The target is a DUF4265 domain-containing protein from Acinetobacter.

Target sequence: MNINNEIKTITSHYCGDLAEVELVLIPYYDFNGVLSQEQIWAEMIAPDKYLIKSIPVYATNIAFGDLLQVERLSDGLLYFDDLLKTSENSTIRIVFFNFVEENVNRILNGIQELGCEWVGFEGGSYYSINVDKNIQYSKIKSYLDQNSQIIDYAESCISDKHIKDLTPPIS

Starting binder: MSVSDQSSEQKRIRREILELAERGEGDKVRIVPPAEEIPFPKTREELGISDEEIARLRAEGRLFDAVFARIIELAEQQ

Structure prediction before any mutation:
Amino acid sequence: MNINNEIKTITSHYCGDLAEVELVLIPYYDFNGVLSQEQIWAEMIAPDKYLIKSIPVYATNIAFGDLLQVERLSDGLLYFDDLLKTSENSTIRIVFFNFVEENVNRILNGIQELGCEWVGFEGGSYYSINVDKNIQYSKIKSYLDQNSQIIDYAESCISDKHIKDLTPPIS
Amino acid sequence: MSVSDQSSEQKRIRREILELAERGEGDKVRIVPPAEEIPFPKTREELGISDEEIARLRAEGRLFDAVFARIIELAEQQ
């Protein structure tokens, strides 16, 4: 099974026809200051309350599993209104500048072995990673740093739980 | 980051988007396709960034920003 081919589709991990998944517009400024909205899949769990069900690719300060208040406007589109509850997941973006296929597969497999999920296009240079709240953040960060000759990365959303993971315990 | 901090920034940005729409300028807000529809570059050649530029950007600590900027640019040409 080729994980890269199967993961580029980022719709809900939730199986079956019981979930209603719709696109929600998430606002952000891109790195150039351009006002933007990313279309992200979300599941309605109550009137006007949506659970993010895909890994954000461009938008910052948002993560898989965040619970949002959403407003449908007169254009029929669903707009972010408020963040109701953080998932405590984090989002990391990575870029490859060394494209030897063995290195790409090794790094993506290592990320998966650490328990993280990711999306990207097969053989592509860019991947967005969801770091589940239960994963020790120092482990994924160490792994990425160890591969700095092949990748670079940016942390588009770091949860409070994961920030805490980076703080040494008081001994 | 707390819910309060994250929500405040996004609510401010949402307000700006609504103000643009009221002025008839809503088309100035970029709407990005869902990720499954985005063709990410597959090679360094598709990125259009030379090995020399990559080495320089890496030494300056700016490689991610530059590669990501190029990816956004390419996605916008789709």

Every structure and outcome here is a model's prediction, and none has been checked by experiment.

## Positions 11 and 58

What does K11E + R58H do to the starting binder? Predicted affinity is lower. In the first helix, K11 forms a salt bridge with target D82, which glutamate, being negative too, cannot replace. H58 keeps arginine's contacts with target F97 and S148, so the lost charge pair is the likelier cause.

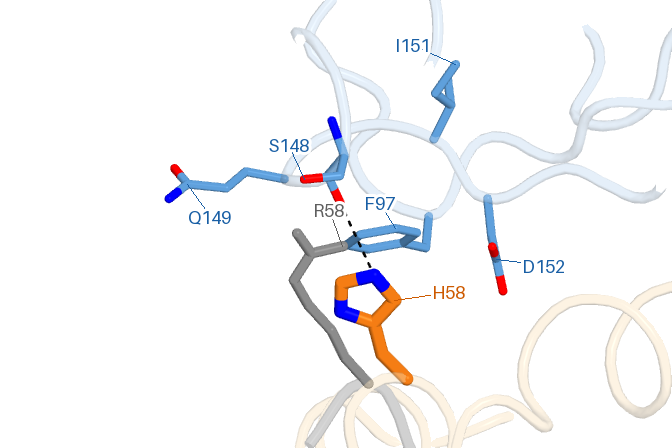
R58H near target F97 and S148, with the old side chain gray, the new one orange and target residues blue. Throughout, dashed lines are the polar contacts of just the one model drawn; the description keeps to bonds found in a majority of the models.

## Position 54

Does I54L alone matter? Predicted affinity is essentially unchanged. Both side chains rest against target F97 from the second helix, suggesting that this ring accepts either hydrophobic shape. The starting design remains the running best.

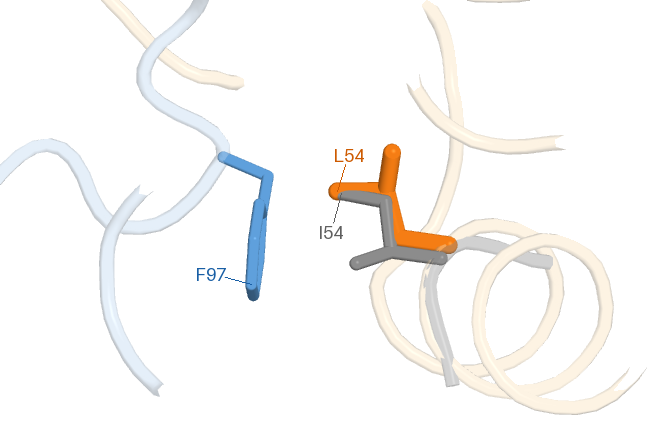
I54L beside target F97.

## Positions 17 and 42

And I17M + K42E? The mutant is about as likely to bind, by the model. Methionine preserves the first helix's contacts with target L35 and Q37. E42 lets go of target F121 and the surrounding loop loses hydrogen bonds, perhaps offset by new contacts with target F97. Neither substitution is kept.

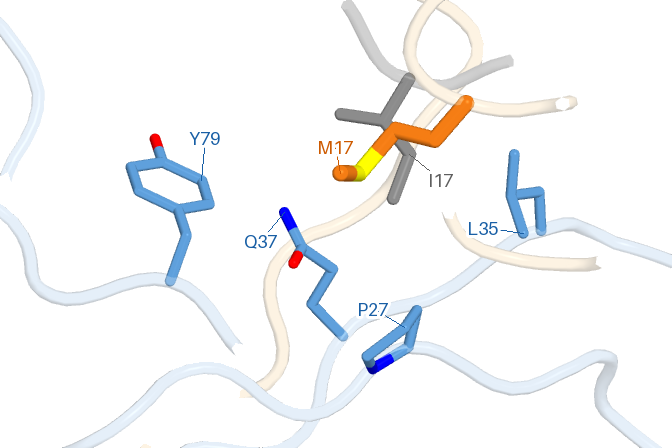
I17M with target P27, L35 and Q37.

## Positions 1, 31 and 36

How does M1G + I31V + E36L fare? Predicted affinity holds level, and the running best stands. G1 loses target N61, the shorter V31 no longer reaches target L25, and L36 cannot make glutamate's hydrogen bond to target W41. These contacts may be dispensable, or balanced by gains elsewhere.

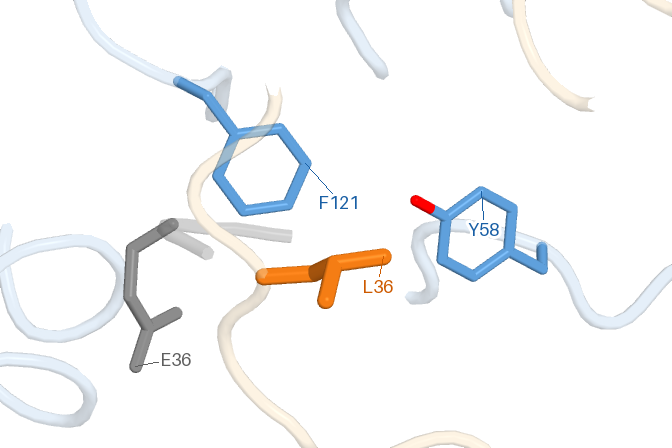
E36L near target Y58 and F121, with the old binder overlaid on the new pose.

## Positions 10 and 42

What follows from Q10L + K42L? The pair is predicted to stabilize the complex and becomes the running best. In the first helix, L10 gives up glutamine's hydrogen bonds to the backbone of target T60 and N61, and nestles against P27, N61 and F80. Proline and phenylalanine plausibly favor a nonpolar neighbor. L42 only grazes the target, though its share cannot be separated.

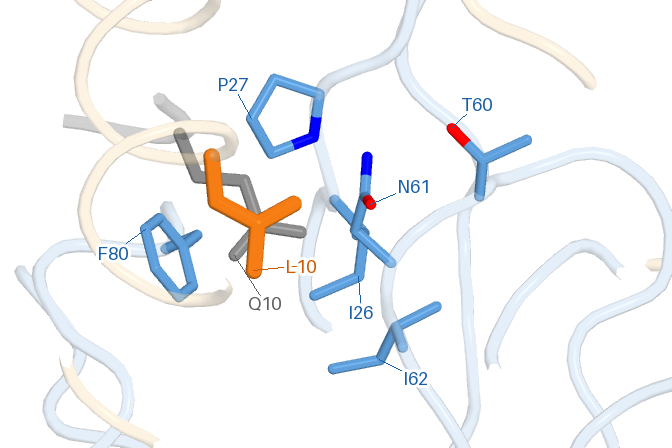
Q10L among target P27, T60, N61 and F80.

## Positions 10 and 42 again

Suppose we now make L10Q + L42Y? Predicted affinity is lower. Q10 touches only target F80, without recovering its original hydrogen bonds, while Y42 bonds through its backbone to target S125. This fits a preference for leucine at position 10, although tyrosine could contribute to the drop.

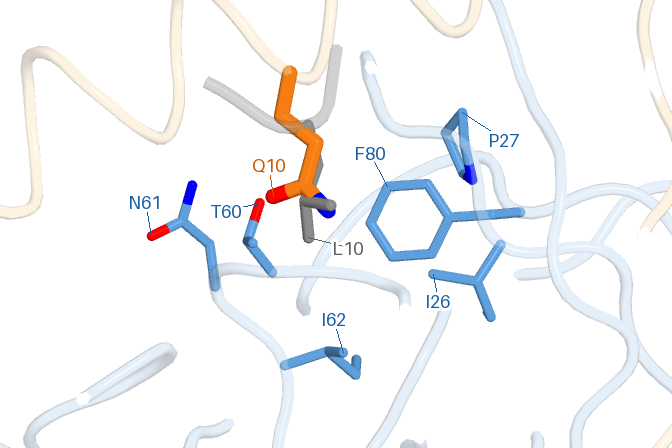
L10Q near target P27, N61 and F80.

## Positions 28, 48 and 54

What about K28R + G48Q + I54V? This mutant is a better predicted binder, and all three substitutions carry forward. R28 skims target V34 and L35 as lysine did, Q48 has no lasting partner, and V54 still meets target F97. A few contacts appear elsewhere, but those of the substituted residues do not explain the gain.

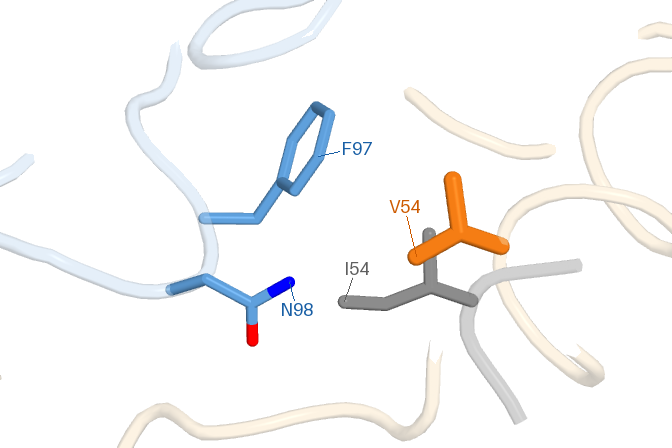
I54V beside target F97 and N98.

## Positions 11 and 32

How does the complex respond to K11R + V32F? The pair is predicted to destabilize it. R11 keeps the salt bridge to target D82 but loses contact with F80. V32 belongs to a strand paired with target Q37 and Q39. Phenylalanine reaches target Y28 but loses E38 and the backbone pairing with Q39, so its bulk may disturb the strand.

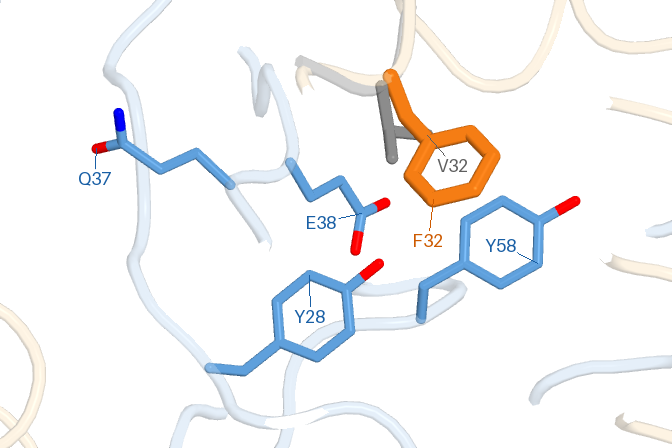
V32F among target Y28, Q37, E38 and Y58.

## Positions 28, 29 and 31

Does R28L + V29I + I31L shift the balance? Predicted affinity stays much the same, and nothing is adopted. L28 remains peripheral, I29 sits more loosely than valine against target L35 and S36, and L31 retains target L25 and Q39. This stretch seems to tolerate modest hydrophobic swaps.

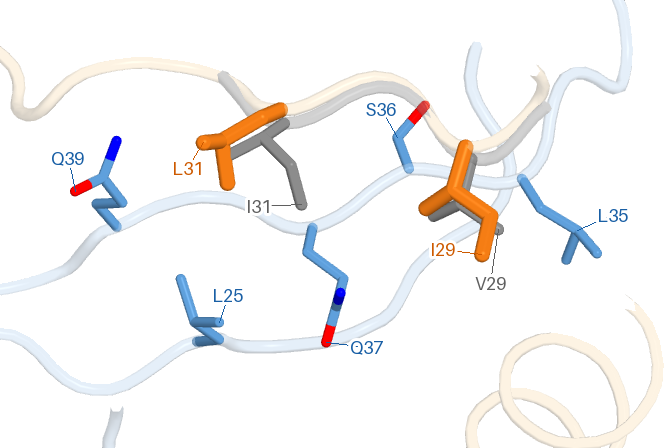
I31L and V29I along target L25, L35, S36 and Q39.

## Positions 20, 31 and 64

What happens with L20P + I31L + F64R? The mutant is far less likely to bind, by the model, which cannot place it reliably. I31L was tolerated earlier, so suspicion falls on the others. Proline may break the first helix where L20 meets target L35. Arginine puts a charge where F64 lay against target I94, V95 and positively charged R93.

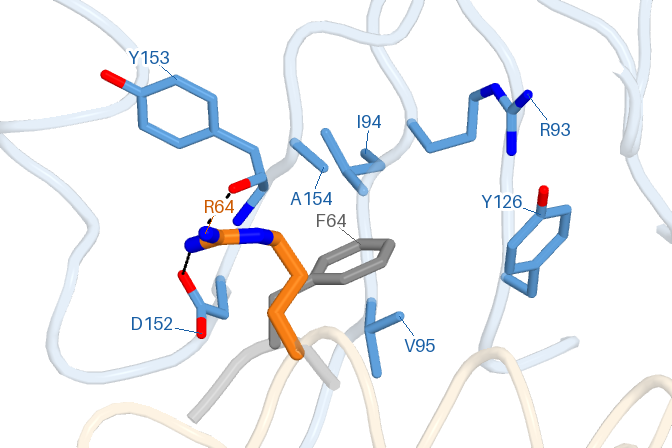
F64R near target R93, V95 and Y153.

## Positions 27 and 46

Neither binder residue in D27E + E46S starts with a steady partner, so what changes? Predicted affinity is higher, and this is the new running best. E27 remains unengaged, but S46 touches target F99 and hydrogen-bonds to the backbone of N98 and F99. Binder L47 also pairs with target N98. The small serine may let this loop settle closer.

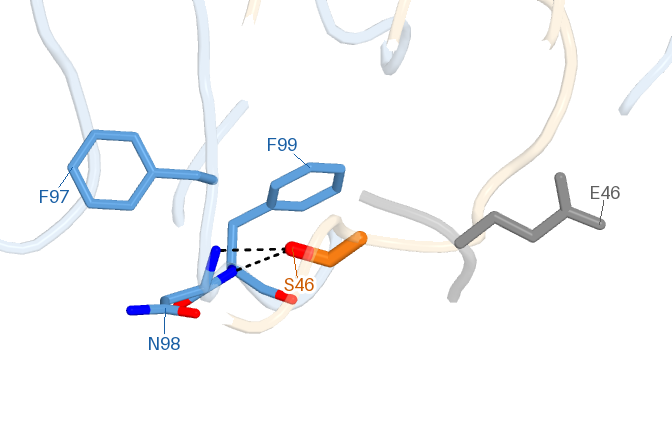
E46S near target N98 and F99, with the old binder overlaid on the new pose.

## Positions 49 and 58

Where does I49Y + R58Q leave us? Predicted affinity is about level, so the running best is retained. Y49 keeps isoleucine's contacts with target F97 and N98. Q58 still bonds to target S148 but loses I151 and the salt bridge with D152, and binder S46 loses its hold. New contacts elsewhere may compensate.

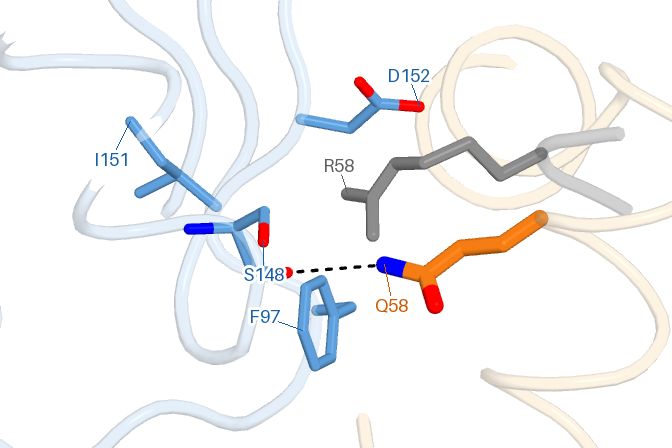
R58Q near target S148, I151 and D152.

## Positions 3, 30 and 49

What comes of V3A + R30K + I49A? Predicted affinity is much lower. A3 still touches target T86, and K30 preserves the strand pairing while adding a salt bridge to target D30. A49, however, loses target F97 and N98, and binder F40 loses V57, G120 and F121. Shrinking residue 49 may unseat the long loop.

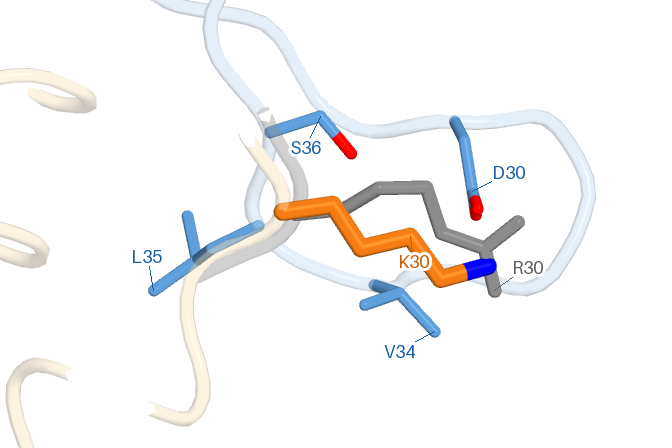
R30K with target D30, V34, L35 and S36.

## Positions 10 and 67

What do we get from L10R + V67W? We get a poorer predicted binder. R10 adds hydrogen bonds to the backbone of target P27, T60 and N61, and W67, in the third helix, adds one to target F96. Yet binder Q6 loses bonds to target N61 and D66. Crowding, or the cost of burying arginine's charge, may outweigh the additions.

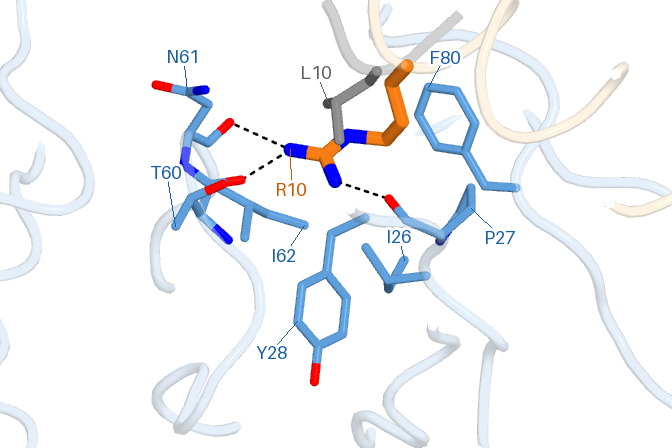
L10R among target P27, T60, N61 and F80.

## Positions 1, 20 and 36

How about M1N + L20W + E36H? The mutant is less likely to bind, by the model. N1 stays marginal and W20 still meets target L35. H36 touches target W41 without glutamate's hydrogen bond, but an earlier mutant lost that bond with no net penalty, so the cause is uncertain.

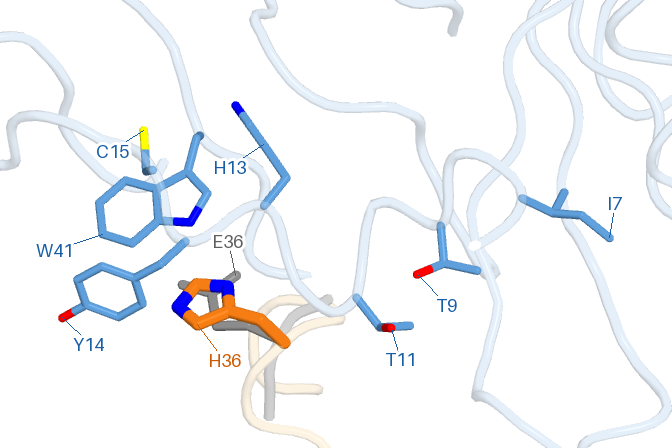
E36H near target W41 and H13.

## Positions 10 and 63

What is the effect of L10I + L63F? It is predicted to destabilize the complex sharply. I10 keeps leucine's partners, although its branching near the backbone suits a helix less well. F63, in the third helix, keeps target F97 but trades D152 for V95. Contacts also disappear around the binder's strand, hinting at a wider shift that either substitution could cause.

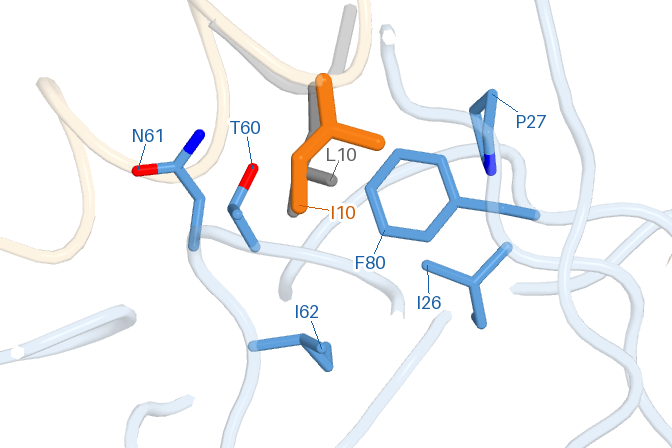
L10I against target P27, N61 and F80.

## Positions 40, 58 and 64

How does F40L + R58L + F64W compare? It is a far poorer predicted binder. In the long loop, F40 spans target I7, V57, G120, F121 and Y126, whereas leucine keeps only F121. L58 forfeits arginine's polar bonds, and W64 gains target Y126 but loses Y153. Both phenylalanines may be closely fitted to their sites, though neither is tested alone.

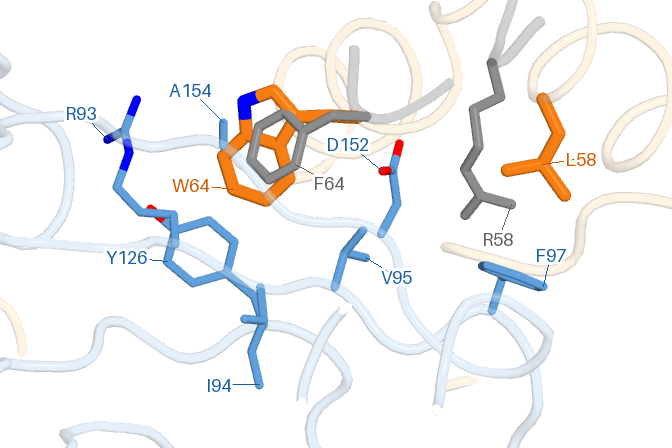
F64W and R58L near target V95, F97, Y126 and D152.

## Position 68

And F68L by itself? Predicted affinity is higher, and the substitution is kept. In the third helix, leucine retains target F31 and Y126 while releasing Y58 and V95. Binder I38 moves to target I7, and binder P39 meets target V57. The smaller side chain may give the long loop room to settle.

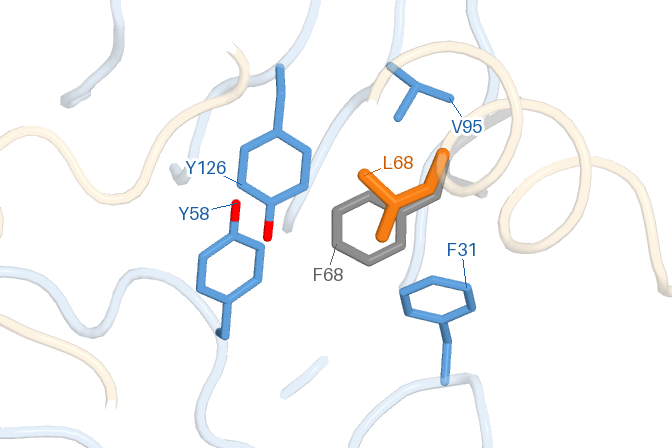
F68L among target F31, Y58, V95 and Y126.

## What the target favors

The best design overall carries Q10L + D27E + K28R + K42L + E46S + G48Q + I54V + F68L, and its predicted affinity is far higher than the starting binder's.

Final binder: MSVSDQSSELKRIRREILELAERGEGERVRIVPPAEEIPFPLTRESLQISDEEVARLRAEGRLFDAVLARIIELAEQQ

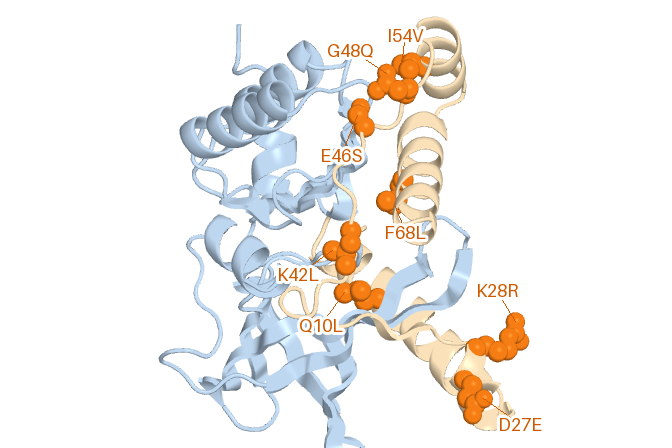
The final complex, with the target pale blue, the binder pale orange and side chains changed from the start as orange spheres.

So what does this target want? In the binder's first helix, the predictions favor leucine at 10 against target P27 and F80, and lysine at 11 opposite target D82. They favor a strand at 30 to 32 paired with target L35, Q37 and Q39, with compact valine at 32. In the long loop, they favor phenylalanine at 40, serine at 46 and a sizable hydrophobic residue at 49 against target F97. In the third helix, they favor L63, F64 against target R93 to V95, and leucine at 68, the only gain traced to a single substitution.

Binder positions 17, 31 and 54 appear to accept similar hydrophobic residues. The predictions argue against a negative charge at 11, proline in the first helix, alanine at 49, leucine at 40, and larger side chains at 32, 63, 64 or 67, though each warning comes from a mutant with several substitutions. Across these models, fit seems to matter more than added bulk or extra hydrogen bonds.